# Antibody substitutions against a Catenulispora anti-sigma factor

The target was a putative anti-sigma regulatory factor and serine/threonine protein kinase from Catenulispora, possibly just one domain of it.

Target sequence (residues written without a prefix): MTQSVEAAPRHSRIRTQRGPSAVLTVPARKDYVVIIRSAVAQLAACAGFTTREISDLRLAVNEACALLVTGQQSTGVIECRADVGAALNDAPGDVLRVTLAAPTGAFDTPDTDGLGWTMMTALVDAVAWAQDGVTARVDLKVRRGVRTG

Starting antibody Fv (heavy chain H: and light chain L:, each numbered sequentially): VH: DVQLQESGPSLVKPSQTLSLTCSVTGDSISLDYWSWIRKFPGNRLEYMGYVYYTGDIYYNPSLKSRISITRDTSKNQYYLDLNSVTTEDTATYYCANLTDGYWGQGTLVTVSA VL: DIVLTQSPATLSVTPGNSVSLSCRASQSVGSLLHWYQQKSHESPRLLIKFASLRESGIPSRFSGSGSGTDFTLSINSVETEDFGMYFCQQGLKLPYTFGGGTKLEIK

Modelled complex:
């Protein structure tokens, strides 16, 4: 009849515990972007994201990678980290964050005026950009929709 | 909803270390960027730095070796230490997640003898 | 550091009229320019991200435009709740920098 459920806040451990993650590094060249897209899509699929969410994410990752590989011809790498966070109280589902980082390299200003930037911001729930004298990063956030099992 | 709340002393003496805590609810600091920004008298804003969810840190070069930003993911808190303060460090200090545009309410810290 | 220059410093307006606030960057920031509102004794409120993307919950009377070095925040039919400080922030290069602000006040 009764289970061992306690009133203790379950999601305090869930909120601090990281879910599935993947880290990979490829040459900062457009030929290698497919490896990043495939890895991120597979992680999202394993984490229960919908086909539409995965398709949108793949397109956003492609555009983010294009921004980072501009001007990178021979020596740079892209480091990709994909992390699934636990659902928050009242949130509809988990959050997938994809971080793409490359050396700041030869570009002064990424092309944020182009269609690629516009598509990226429309396809995911949040985009962040950070650039110092060493590294440029793009972060993409995708919220998983409600699951009906 | 996400809320950020700064806490710490409102008065610090010159040469001491200013120490502040940001408590975050509604989101996990194990994801994203978590920043400190301050606003001086006269409305000038200065970006101080961040801690990134991987543990990576950025500090504004203007603060160089005086600043330290740390975190405790088990408490969902991150921290600011600013060493060797002077009266010129008097400001309202904010913690913020700039990705989603969430800011704490700010805490005024006065550096005075 | 990228310098952001906002003008005018103060803008007096009668409610119901429309205004435009300017932010000019010392070098191109592409579309990585954000607008905040800060009322007295409140935290900053993100209005516009990426030059023109209005944040959820922000009234449609607010809009942003521009790219590169010249940016504008427009408020159509100013309401009494809109008075306060407005500032821009560039998000291209660390350290992020902020404009000096425009105070919107009742005429």
């Amino acid at each position: 009849m009764t289970q061992s459920v306690e009133a203790a806040p379950r999601h305090s451990r869930i909120r601090t515990q990281r879910g599935p993650s993947a880290v990979l590094t490829v040459p900062a060249r457009k030929d290698y972007v497919v490896i990043i897209r495939s890895a991120v899509a597979q992680l999202a699929a394993c984490a229960g994201f919908t086909t539409r969410e995965i398709s949108d994410l793949r397109l956003a990752v492609n555009e983010a990678c294009a921004l980072l590989v501009t001007g990178q011809q021979s020596t740079g790498v892209i480091e990709c980290r994909a992390d699934v966070g636990a659902a928050l109280n009242d949130a509809p589902g988990d959050v997938l964050r994809v971080t793409l980082a490359a050396p700041t390299g030869a570009f002064d200003t990424p092309d944020t005026d182009g269609l690629g930037w516009t598509m990226m911001t429309a396809l995911v729930d949040a985009v962040a950009w950070a650039q110092d004298g060493v590294t440029a990063r793009v972060d993409l956030k995708v919220r998983r929709g409600v699951r009906t099992g | 909803d996400v809320q950020l709340q700064e806490s710490g002393p409102s008065l610090v003496k010159p040469s001491q270390t200013l120490s502040l805590t940001c408590s975050v609810t509604g989101d996990s600091i194990s994801l994203d960027y978590w920043s400190w920004i301050r606003k001086f008298p006269g409305n000038r804003l200065e970006y101080m730095g961040y801690v990134y969810y991987t543990g990576d840190i950025y500090y504004n070069p203007s603060l160089k070796s005086r600043i330290s930003i740390t975190r405790d993911t088990s408490k969902n808190q991150y921290y600011l230490d600013l060493n060797s303060v002077t009266t010129e460090d008097t400001a309202t200090y904010y913690c913020a997640n700039l990705t989603d545009g969430y800011w704490g309410q700010g805490t005024l810290v006065t550096v005075s003898a | 550091d990228i310098v952001l220059t906002q003008s005018p410093a103060t803008l007096s307006v009668t409610p119901g009229n429309s205004v435009s606030l300017s932010c000019r960057a010392s070098q191109s920031v592409g579309s990585l320019l954000h607008w905040y509102q800060q009322k007295s004794h409140e935290s900053p409120r993100l209005l516009i991200k990426f030059a023109s993307l209005r944040e959820s919950g922000i009234p449609s009377r607010f809009s942003g435009s521009g790219s590169g070095t010249d940016f504008t925040l427009s408020i159509n039919s100013v309401e009494t709740e809109d008075f306060g400080m407005y500032f821009c922030q560039q998000g291209l290069k660390l350290p992020y920098t902020f404009g000096g602000g425009t105070k919107l006040e009742i005429k």

All structures and changes in binding were computed predictions, and none was checked by experiment.

## Loops facing Asp83 and Thr109

The first mutant, H:Tyr53Asp in CDR-H2, was predicted to bind more tightly than the starting design. The tyrosine had packed against Arg81, Asp83 and Arg97 and hydrogen-bonded to Asp83 and Thr99. Aspartate traded these for a salt bridge with Arg81, while H:Leu31 settled against Asp83 and nearby tyrosines rearranged their contacts. A negative charge plausibly suited this arginine-rich surface, and the mutant became the current lead.

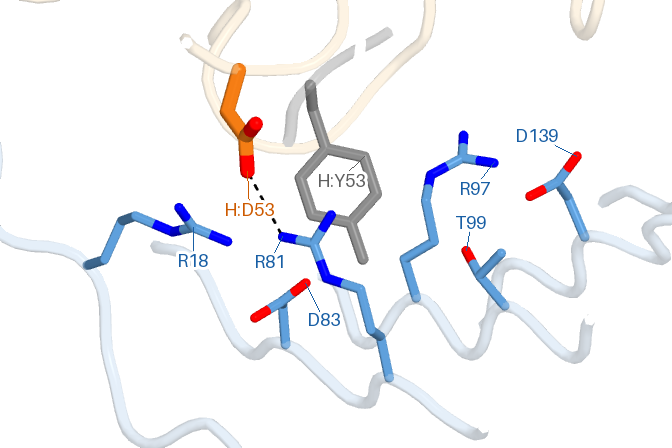
H:Tyr53Asp near Arg81, Asp83, Arg97 and Thr99, with the old side chain gray, the new one orange and target residues blue. The close-ups each come from a single predicted structure, whose polar contacts are dashed; some don't hold up in repeat predictions, and the text doesn't count them.

In CDR-L3, L:Leu92Arg was predicted to be strongly deleterious. Leucine had rested against Pro110 and Gln131, pairing its backbone with that of Gln131. The mutant could not be placed reliably on the target. Arginine retains the same backbone groups, so the likelier problem was a long, charged side chain in a partly nonpolar site.

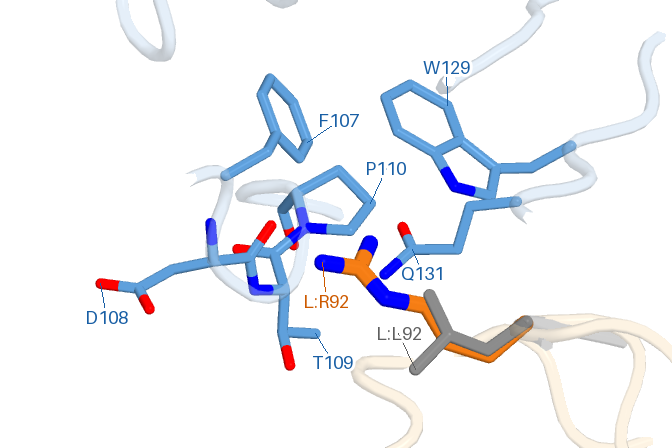
L:Leu92Arg, overlaid on the lead's pose, near Thr109, Pro110, Trp129 and Gln131.

L:Val29Tyr, in CDR-L1, was predicted to bind more weakly than the lead. Both side chains only grazed Thr109, and L:Leu92 even gained packing against Trp129. These contacts did not explain the decline.

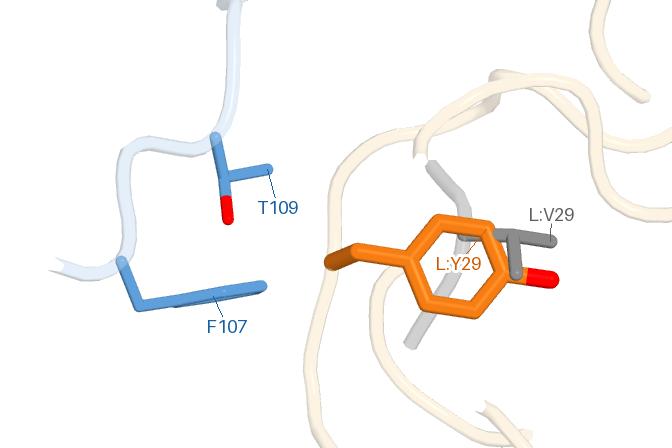
L:Val29Tyr beside Phe107 and Thr109.

Much weaker binding was predicted for H:Leu31Lys in CDR-H1. The leucine had lain across Asp83, Val84 and Gly85, with its backbone hydrogen-bonded to Arg97. No dependable binding arrangement emerged with lysine. Although Asp83 offered an opposite charge, leucine's branched, nonpolar shape may have mattered more.

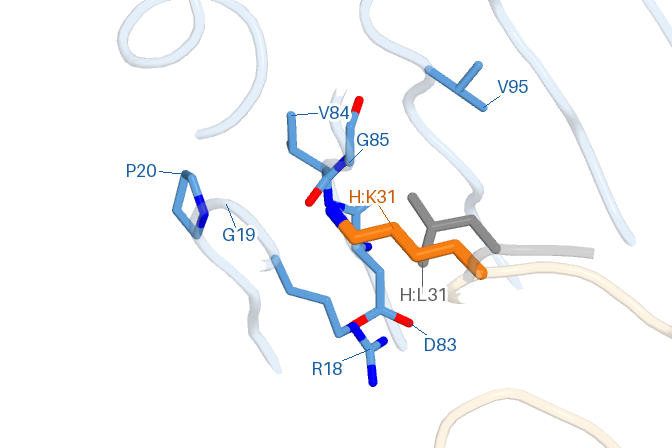
H:Leu31Lys, overlaid on the lead's pose, near Asp83, Val84, Gly85 and Val95.

## Around Trp129 and Asp139

The CDR-L3 substitution L:Gly91Ile was predicted to be highly deleterious. Glycine had made only marginal contact with Trp129, yet replacing it left the docking uncertain. Glycine fits tight spaces and allows unusual backbone angles, so isoleucine may have distorted the loop.

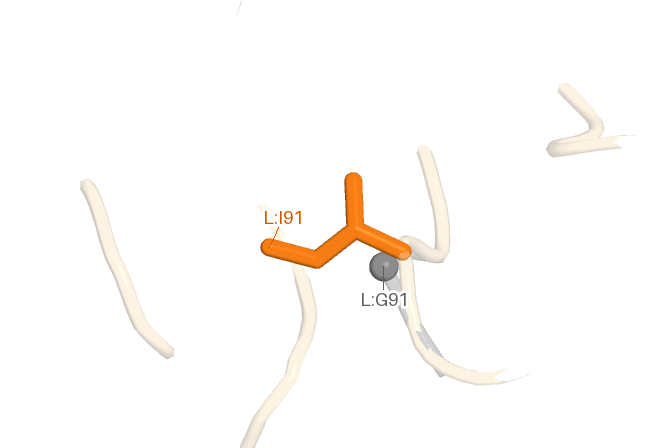
L:Gly91Ile, overlaid on the lead's pose, with no target residue near enough to draw.

L:Leu32Phe, in CDR-L1, was predicted to bind far more weakly. Leucine had nestled against Thr112, Trp117 and Trp129, whereas phenylalanine yielded no trustworthy model of the complex. An aromatic ring can pack well against tryptophan, but this site seemed to need leucine's particular size and shape.

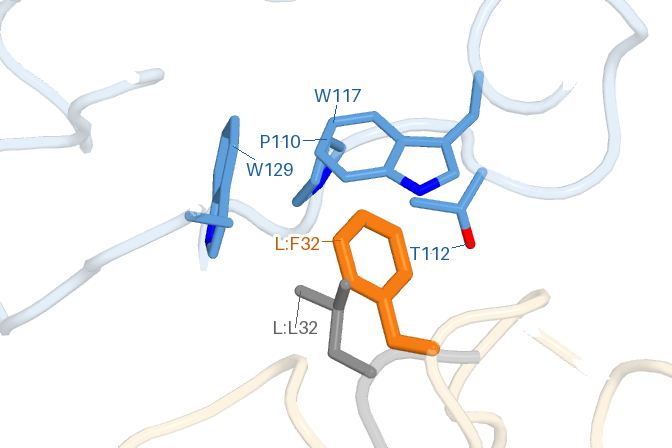
L:Leu32Phe among Pro110, Thr112, Trp117 and Trp129.

In CDR-H1, H:Tyr33Ser was predicted to be roughly neutral. The ring had packed against Arg137 and Asp139, while serine only brushed Arg97 and Arg137, and a salt bridge from H:Asp56 to Arg81 disappeared. Evidently a visible contact need not contribute much. With no clear gain, the lead kept its tyrosine.

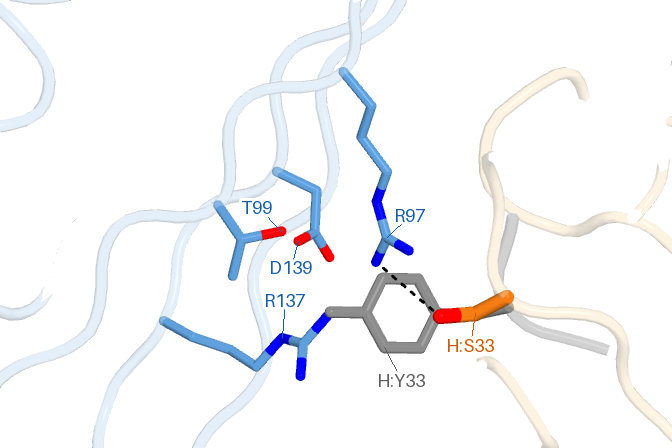
H:Tyr33Ser near Arg97, Thr99, Arg137 and Asp139.

## The helix at Thr121

L:Leu53Trp, in CDR-L2, was predicted to be severely deleterious. Leucine had scarcely reached Thr121, and the tryptophan mutant found no convincing placement. The bulky indole may have been too large for this edge of the interface.

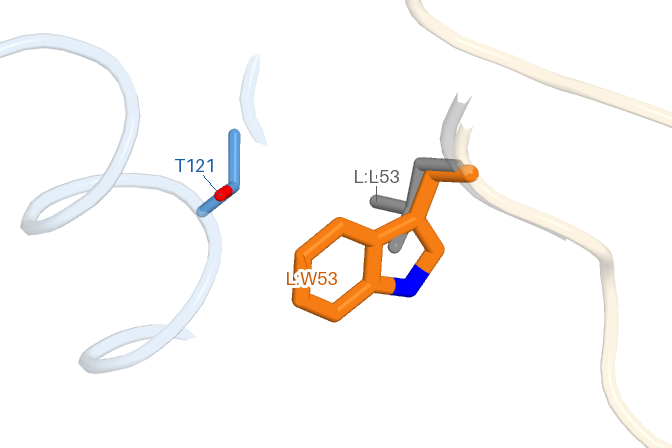
L:Leu53Trp, overlaid on the lead's pose, beside Thr121.

At the same position, L:Leu53Gln was predicted to be beneficial. Glutamine turned the glancing contact into a hydrogen bond with Thr121. Taken with tryptophan, this suggested that the threonine was better served by a slender polar partner than by added bulk. This mutant, which also carried H:Tyr53Asp, became the current lead.

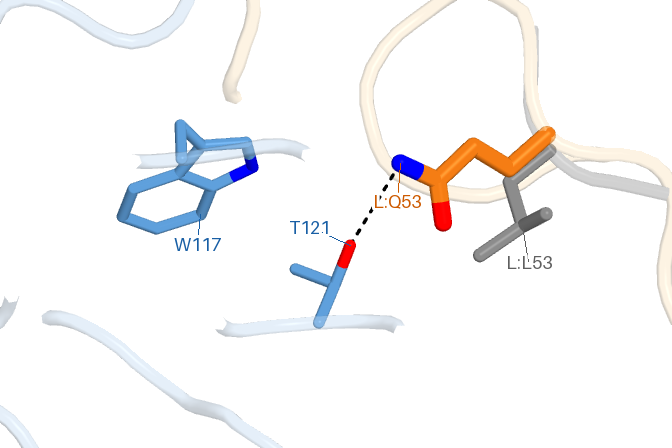
L:Leu53Gln near Trp117 and Thr121.

## Polar contacts along the strands

For L:Tyr96Leu in CDR-L3, the prediction was much weaker binding. Tyrosine had hydrogen-bonded to the backbone of Trp129, and without it the complex could not be modelled with confidence. Leucine is shorter and has no hydroxyl, so losing that bond was a plausible cause, although the ring may also have mattered.

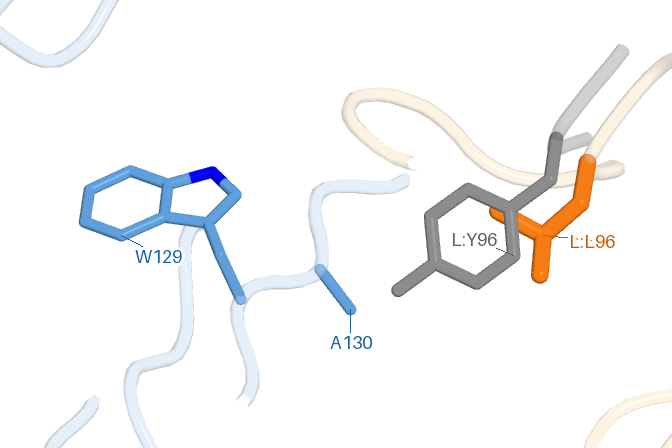
L:Tyr96Leu beside Trp129 and Ala130.

H:Tyr50Pro, in CDR-H2, was predicted to be strongly deleterious. The tyrosine's hydrogen bond to Arg137 vanished, proline made no lasting contact, and the antibody shifted on the target. H:Leu31 lost its hold on Val84 and Arg97, while H:Asp27 gained salt bridges with Arg97 and Lys141. Proline may have disturbed the backbone as well as removing a bond.

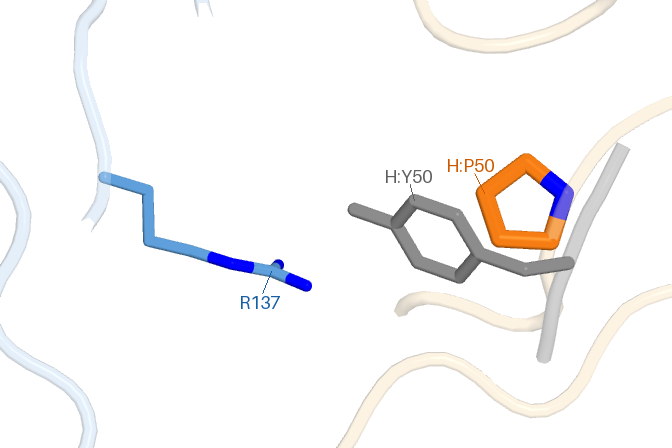
H:Tyr50Pro beside Arg137.

The CDR-H1 mutant H:Asp32Trp was predicted to bind more weakly. Aspartate had formed salt bridges with Arg97 and Lys141. Tryptophan instead spread across Ala126, Ala128, Asp139, Leu140 and Lys141. H:Tyr52 gained hydrogen bonds to Thr99 and Asp139, but H:Leu31 again lost contact with Val84 and Arg97. Broader packing apparently could not replace a well-placed negative charge.

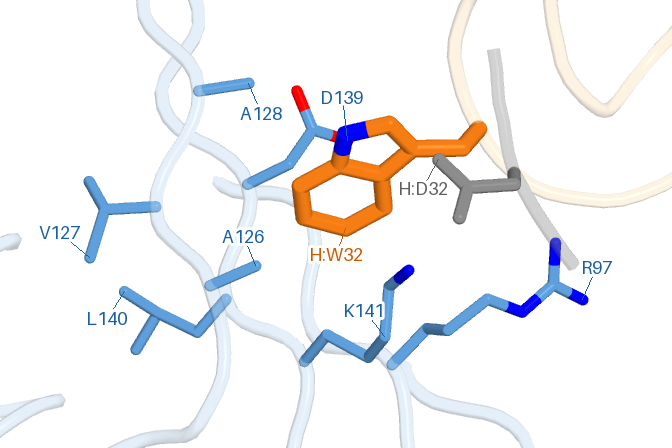
H:Asp32Trp near Arg97, Ala126, Ala128, Asp139 and Lys141.

## Beside Gln131, Trp117 and Val84

Tighter binding was predicted for L:Lys93Gln in CDR-L3. Lysine and glutamine each made only slight contact with Gln131, so the contacts offered no explanation. Removing a positive charge may have helped against a target face rich in basic residues. The substitution joined the earlier two in the current lead.

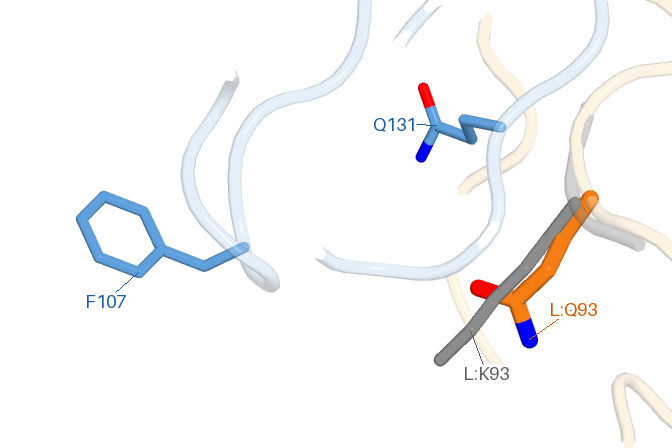
L:Lys93Gln near Phe107 and Gln131.

L:Leu32Pro was predicted to be deleterious. Proline kept the packing against Trp117 but no longer reached Thr112 or Trp129. Neighbors gained some packing, yet L:Ser31 and L:Ser67 lost their hydrogen bonds to Asp113. Since both a larger and a smaller residue had fared worse, leucine seemed closely matched to this site.

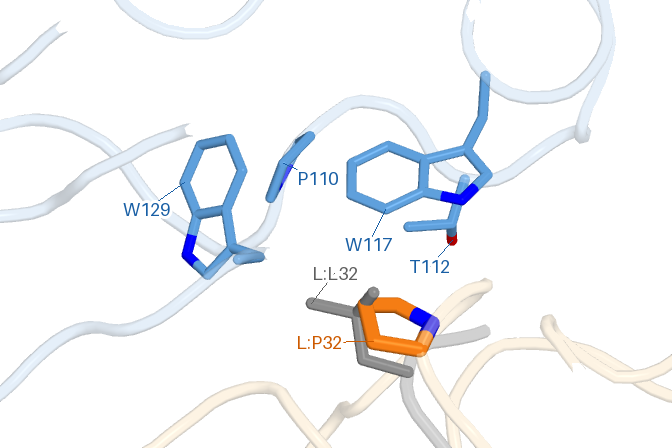
L:Leu32Pro among Pro110, Thr112, Trp117 and Trp129.

H:Leu31Arg was predicted to bind far more weakly. Leucine had packed against Asp83 and Val84 and made its backbone bond to Arg97, while arginine, like lysine, gave no reliable complex. Together they suggested that long, positive side chains fitted poorly here, perhaps partly through repulsion from Arg97.

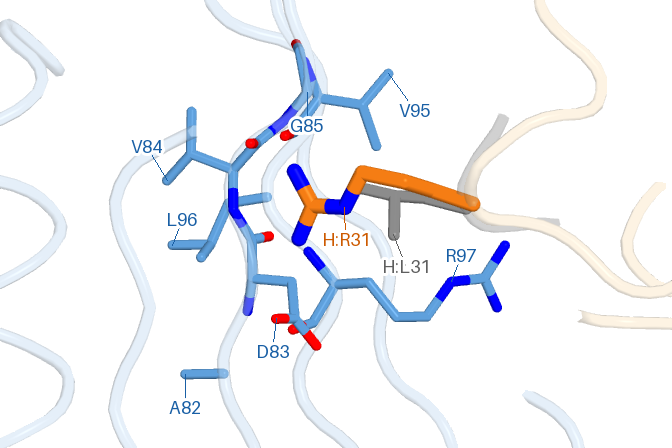
H:Leu31Arg, overlaid on the lead's pose, near Asp83, Val84, Val95 and Arg97.

## The whole interface

The best design combined H:Tyr53Asp, L:Leu53Gln and L:Lys93Gln. It was predicted to bind much more tightly than the starting antibody, and its interface was modelled with confidence.

Final sequence: VH: DVQLQESGPSLVKPSQTLSLTCSVTGDSISLDYWSWIRKFPGNRLEYMGYVYDTGDIYYNPSLKSRISITRDTSKNQYYLDLNSVTTEDTATYYCANLTDGYWGQGTLVTVSA VL: DIVLTQSPATLSVTPGNSVSLSCRASQSVGSLLHWYQQKSHESPRLLIKFASQRESGIPSRFSGSGSGTDFTLSINSVETEDFGMYFCQQGLQLPYTFGGGTKLEIK

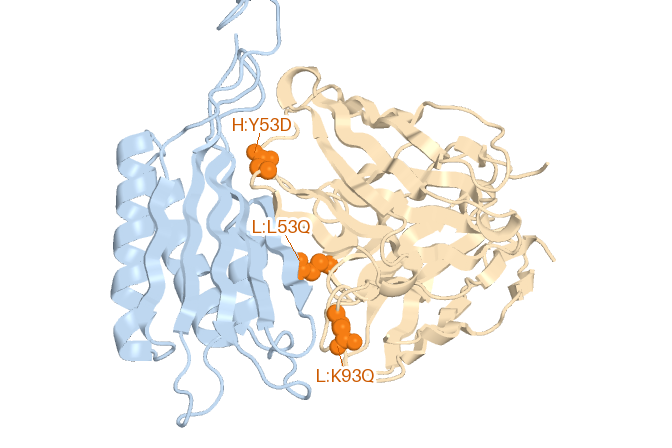
The final complex, with the target pale blue, the antibody pale orange and the substituted side chains as orange spheres.

On the heavy chain, the predictions favored acidic residues facing the target's basic strands. H:Asp32 paired with Arg97 and Lys141, supported by H:Asp100 at Lys141 and H:Asp27 at Arg143, though those two were never varied. Aspartate was also preferred to tyrosine at H:53, but its Arg81 salt bridge was not evident in the final model. Nonpolar H:Leu31 against Val84 and the hydrogen bond from H:Tyr50 to Arg137 appeared worth keeping, whereas H:33 tolerated serine.

On the light chain, they favored leucine at L:32 against Trp117 and Trp129, leucine at L:92 against Pro110, and tyrosine at L:96 to reach the Trp129 backbone. Uncharged, polar glutamine suited both L:53, opposite Thr121, and L:93.

The predictions argued against positive charge at H:31 and L:92, proline at H:50 and L:32, and extra bulk at H:32, L:29, L:32, L:53 and L:91, even where the original residue hardly met the target.